A tryptophan sitting just ahead of a closely spaced pair of cysteines is the most distinctive residue of this site on the TlpA family protein disulfide reductase from Tenacibaculum maritimum. Its broad indole ring projects from one of several loops that, together with nearby helices, make up most of the site.

Target sequence: MKKTLIVSILLFLSCSKPKNNFTDLNGNAVFLKEYQGKKVLLCFWATWCRTCLKEIKLLQENKEKLERNNYKVLLASNESIETITQFQKEHHIDFKFIRYEGSLADLEIHTLPTTIMYNEQNKQVQKIVGMLNLDSL

Starting minibinder, 89 residues: DDEDYIVSMDEVFSYFRDFLRDEGVSDRDIRRIVNALRRLPEKDRLILMFTYVKNNLGLSFEAFADSVKDPEARRDLRRRVRRVERLAQ

Structure prediction before any mutation:
């Protein structure tokens, strides 16, 4: 009896946990596990962040090197899908744009740009505050 | 926490608009950035406001707080600046 109630409570709490915090520009969930086997650069940016735009351009100019070195770049903004989509239409960027649905403070992101790096096993290996140094990649 | 601060976020935005105007930012760009920041989750607004000052204007976070003439509001904004700077370390 008590064990059954505990299991029921735990299942209820577990059901409340699995909300994904990232969506594509069509509103579909994006999961880190989709990129298992690749090193992921999860780049947090905003359309008004001048330094972020410089970094995105630098990444675009080095797209082939990043691909050769097994990197996947995800450009995450917590702005509206409409705002992100408008930026995509105005710029020729080949990386995937995604929306972060949560608060940047909840990820301990307090400046932009900030990049979270994941290895091929989806483990966070580094958090880089400020512009990426492409020579280190 | 916002509850620990004297100046409301609406008042912070009012001071921010005045600061941007004094720094020569166009009325169009002021409307764009203020509207963009107001649409963000509450936790992110102050953090990304300071990111704008640093990255887009090349000014310190203290420059914004120091622009405020009212001494109580200025002290309150300086507390917010110091909190953001500690978190950005």

All structures and changes in binding described here were computed, with nothing measured at the bench. Each trial made one or more substitutions in the best design so far, called the reference.

## Trial 1: R45H

R45H, in the binder's third helix, greatly improved predicted binding and became the reference. The starting design could not be placed on the target with confidence, yet His45 made no consistent contact of its own, so the contacts do not explain the gain. Removing a long, charged side chain may have helped the helix settle.

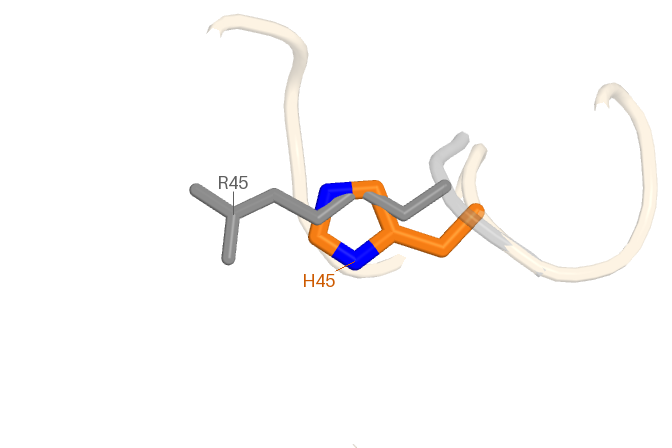
R45H, with the old side chain gray and the new one orange; target residues, blue in the close-ups, are too distant to appear here. These views use one predicted model apiece and draw its polar contacts as dashes; some don't hold up in repeat predictions, and the text doesn't count them.

## Trial 2: S14G/L37I/F50H

With S14G/L37I/F50H, spread over the first three helices, computed binding went up, and all three substitutions were carried forward. Position 14 stayed out of the interface. Leu37 had rested against target Trp48 and Phe50 against target Thr111, whereas Ile37 only grazed Trp48, and His50 only brushed target His110 and Thr111. Binder Leu48 also left target Leu112, and binder Thr51 lost a hydrogen bond to Thr111. These thinner contacts do not account for the gain, and no single substitution can be credited.

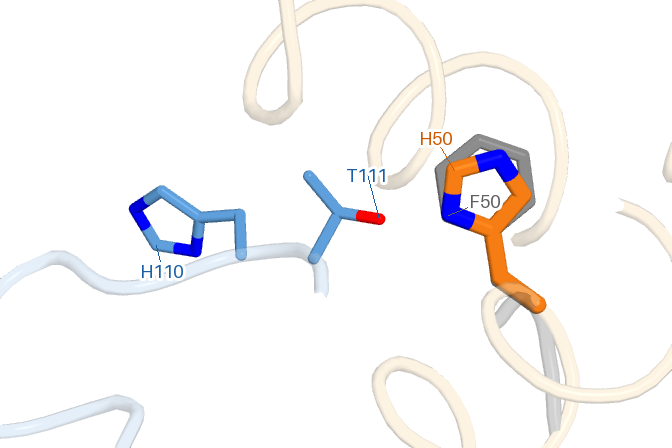
F50H beside target His110 and Thr111.

## Trial 3: D44T

D44T, in helix 3, scored far below the reference, and no reliable binding arrangement remained. Asp44 had nestled against target Ser103 and Leu104, hydrogen bonding to Asn78 and Ser103 and to the backbone of Leu104 and Ala105. A carboxylate can accept hydrogen bonds from several directions at once, which a neutral, branched threonine probably could not reproduce.

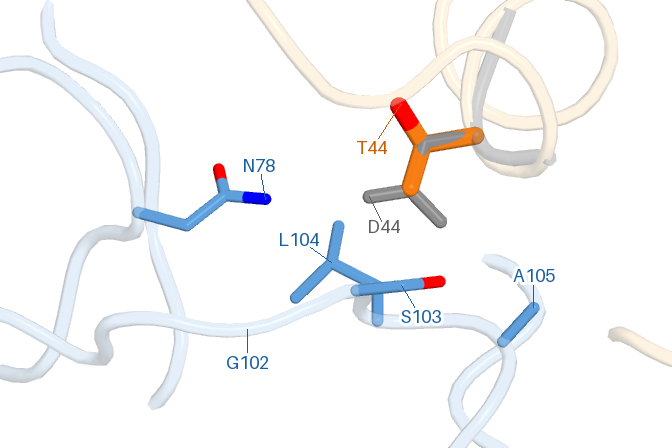
D44T laid onto the earlier design's pose, with target Asn78 and Gly102 to Ala105.

## Trial 4: T51I

The modelled interaction became much weaker with T51I, further along helix 3. Binder Thr51 had lain against target Trp48, Cys49 and Leu112 while hydrogen bonding to the Leu112 backbone. Isoleucine touched Trp48, Thr111 and Leu112 but lacked that bond, and binder Ala88 lost contact with Thr111. Both side chains are branched, which suggests that the hydroxyl, or threonine's smaller size, mattered.

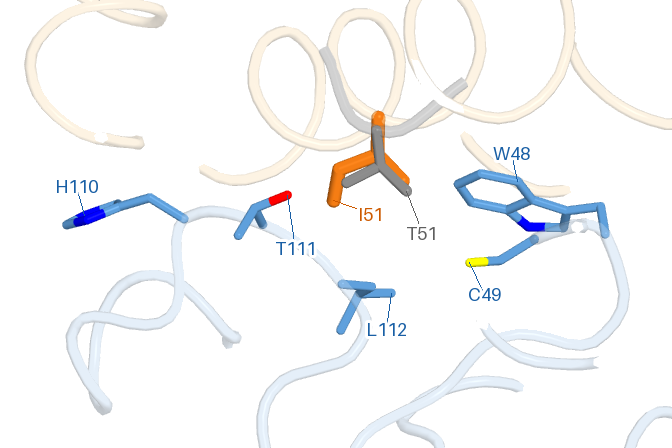
T51I among target Trp48, Cys49, His110, Thr111 and Leu112.

## Trial 5: N55S

N55S, also in helix 3, was superior by the score and became the reference. Asn55 had touched and hydrogen bonded to target Thr51 while reaching the backbone of target Leu112. Serine kept a bond to target Thr51, but its backbone partners were now target Arg50 and Thr51. The shorter polar side chain seemed to fit better against this stretch between the cysteines.

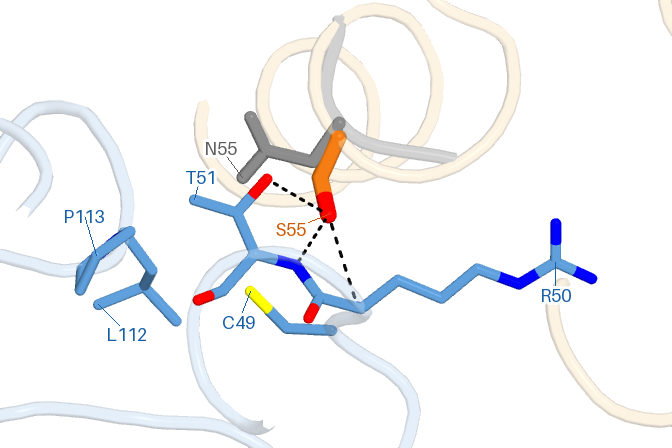
N55S with target Cys49, Arg50, Thr51, Leu112 and Pro113.

## Trial 6: L40A

L40A, in the loop before helix 3, left predicted binding essentially unchanged and was not kept. Leucine had leaned on target Asn78 and Glu79, while alanine made no lasting contact. A hydrophobic side chain against these polar residues apparently contributed little.

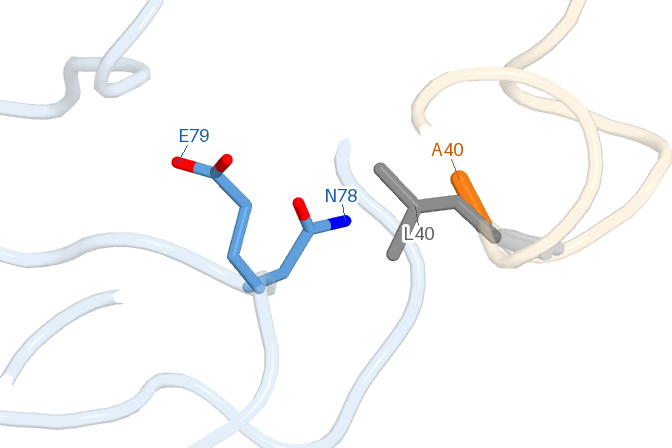
L40A near target Asn78 and Glu79.

## Trial 7: T51Y

Computed binding went down sharply with T51Y, and the binder could no longer be positioned confidently. The space that threonine occupied between target Trp48, Cys49 and Leu112 was probably too tight for an aromatic ring. Tyrosine has a hydroxyl too, but presumably too far out to replace the bond to the Leu112 backbone.

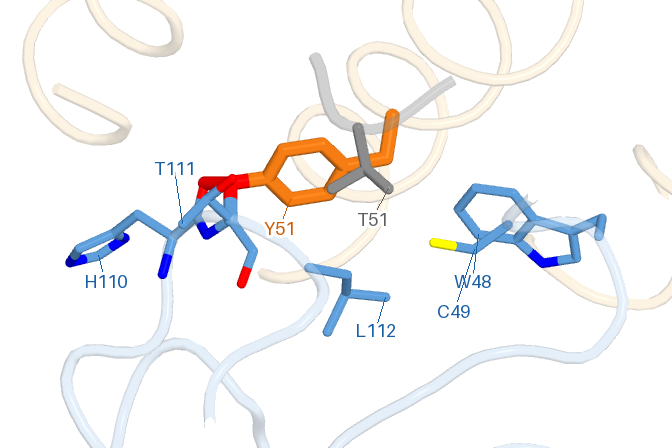
T51Y with target Trp48, Cys49, His110, Thr111 and Leu112.

## Trial 8: I37M/S55D/N56R

I37M/S55D/N56R reduced predicted binding. In helix 2, Met37 gave up isoleucine's glancing contact with target Trp48. Asp55 retained serine's hydrogen bonding partners and pressed against target Cys49 and Arg50, while binder Thr51 lost its Cys49 contact. Next in helix 3, Arg56 still bonded to the Trp48 backbone, but lost asparagine's hydrogen bonds with target Arg50 and brought a positive charge close to it. Repulsion is a plausible cause, though this trial did not isolate it.

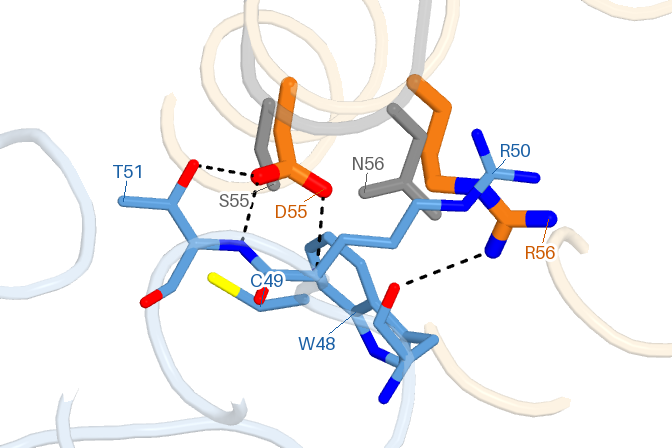
S55D and N56R facing target Trp48, Cys49, Arg50 and Thr51.

## Trial 9: A88W

A88W, in helix 5, was inferior by the score. Tryptophan kept alanine's contacts with target His110 and Thr111 and extended to target Val129. No lost contact explains the decline, though the bulky ring may have been awkward to accommodate where a methyl group already reached the target.

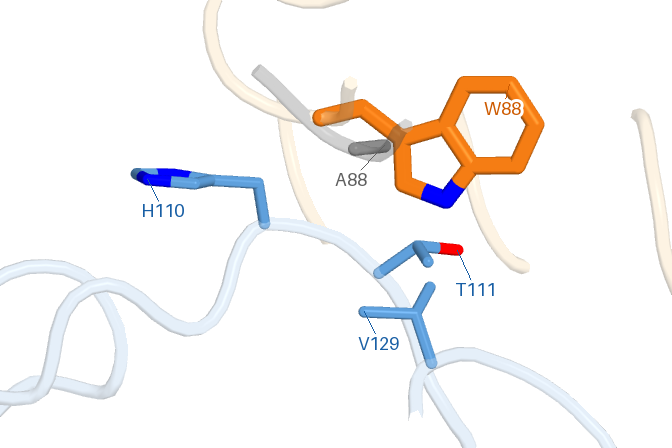
A88W against target His110, Thr111 and Val129.

## Trial 10: N56F

N56F made the modelled interaction far weaker. Phenylalanine still lay against target Arg50 and bonded to it through the binder's main chain. It could not, however, replace the hydrogen bonds from asparagine's side chain to the backbone of target Trp48 and Arg50. That exposed backbone probably needed a polar partner.

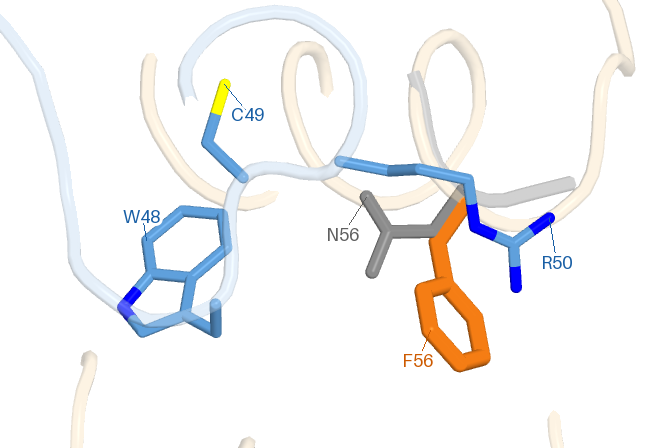
N56F beside target Trp48, Cys49 and Arg50.

## Trial 11: L40T

L40T scored about level with the reference, which stayed in place. Where leucine had covered target Asn78 and Glu79, threonine only skimmed Asn78. Elsewhere, binder Lys43 gained contact with target Ser103, and binder Leu48 with target Leu112, without any evident net benefit.

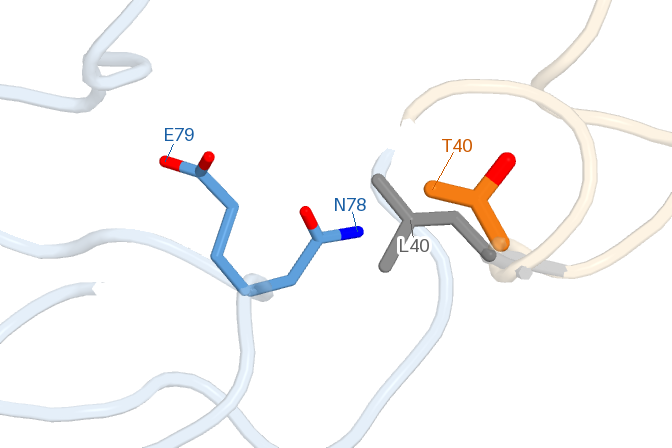
L40T near target Asn78 and Glu79.

## Trial 12: Y5S/L40G/Y52F

Predicted binding held about steady with Y5S/L40G/Y52F, and the set was not retained. Position 5, in a loop, had no stable contact before or after, and Gly40 lost leucine's contacts with target Asn78 and Glu79. In helix 3, Phe52 met target Trp48 as tyrosine had, suggesting that the ring was enough without the hydroxyl.

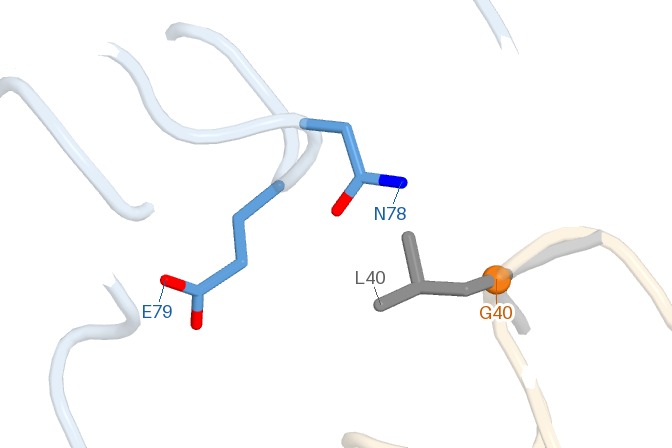
L40G with target Asn78 and Glu79.

## Trial 13: I47L

I47L, in helix 3, made no appreciable difference to computed binding, so isoleucine stayed. Leucine preserved the contacts with target Ala105 and His110 and added target Leu104. This patch seemed to accept either shape of medium-sized aliphatic side chain.

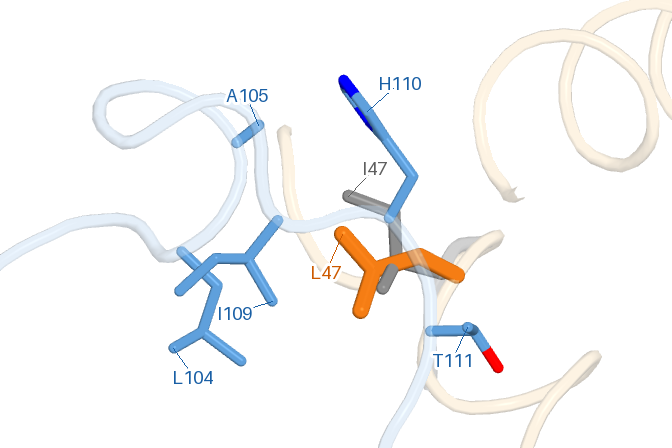
I47L among target Leu104, Ala105, Ile109, His110 and Thr111.

## Trial 14: L40A/Y52F/L87K

L40A/Y52F/L87K roughly matched the reference by the score and did not replace it. Ala40 again lost touch with target Asn78 and Glu79, and Phe52 again stayed against target Trp48. In helix 5, Lys87 lay against target His110 as leucine had, perhaps using the hydrocarbon part of its side chain.

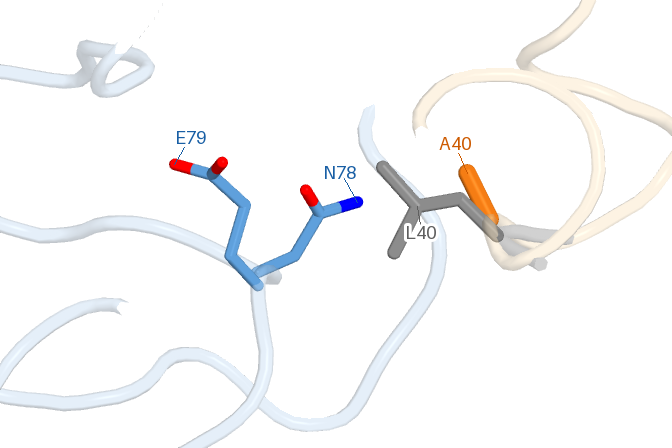
L40A opposite target Asn78 and Glu79.

## Trial 15: K43R

The modelled interaction was about as strong with K43R, early in helix 3, and lysine was retained. Both residues touched target Ala105 and formed a salt bridge with target Asp106, so either positive group appeared to serve.

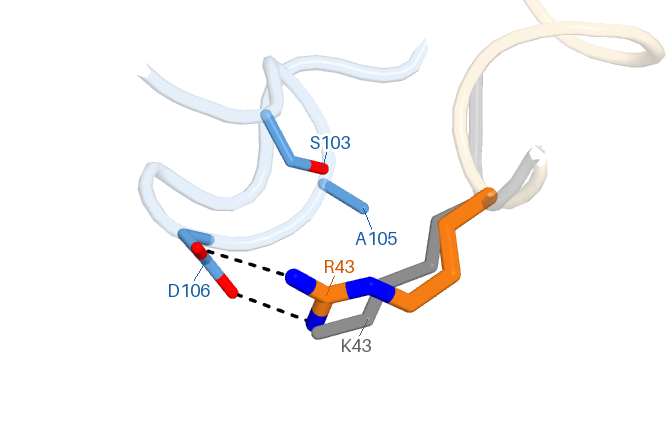
K43R with target Ser103, Ala105 and Asp106.

## Trial 16: D44E/I47E/L87Q

D44E/I47E/L87Q greatly reduced predicted binding and gave no dependable model of the complex. The longer Glu44 may have overshot aspartate's hydrogen bonding site around target Asn78 and Ser103. Glu47 put a charge where isoleucine had met target Ala105 and His110, and Gln87 replaced a leucine that also touched His110. The loss cannot be assigned to any one substitution.

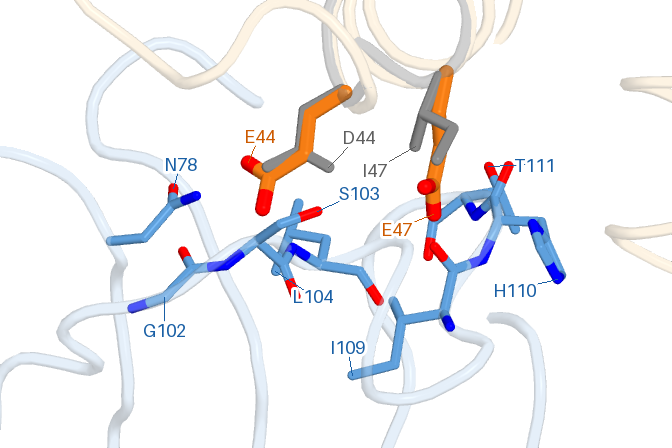
D44E and I47E laid onto the earlier design's pose, with target residues including Asn78, Ser103, Leu104 and His110.

## The best design and what the target favors

The best design came from trial 5. It carried S14G/L37I/R45H/F50H/N55S and scored far above the start.

Final sequence: DDEDYIVSMDEVFGYFRDFLRDEGVSDRDIRRIVNAIRRLPEKDHLILMHTYVKSNLGLSFEAFADSVKDPEARRDLRRRVRRVERLAQ

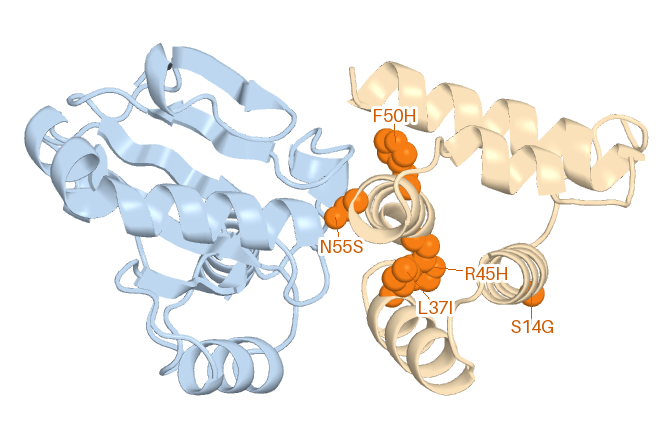
The whole final complex, with the target pale blue, the binder pale orange and side chains that differ from the start as orange spheres.

The predictions favor a binder whose third helix offers compact polar side chains to the target's backbone. These are aspartate at 44 for target Leu104 and Ala105, threonine at 51 for target Leu112, serine at 55 for target Arg50 and Thr51, and asparagine at 56 for target Trp48 and Arg50. Histidine is strongly preferred to arginine at binder position 45, although it has no steady partner.

Around these anchors, binder Ile33, Leu48 and Tyr52 enclose target Trp48, while binder Ile47, Leu87 and Ala88 meet target His110. The predictions accept lysine or arginine at 43, isoleucine or leucine at 47, and, in the combinations tried, phenylalanine at 52 and lysine at 87. Position 40 tolerates smaller residues. They disfavor threonine at 44, larger side chains at 51, phenylalanine at 56, tryptophan at 88 and, less certainly, a positive charge beside target Arg50.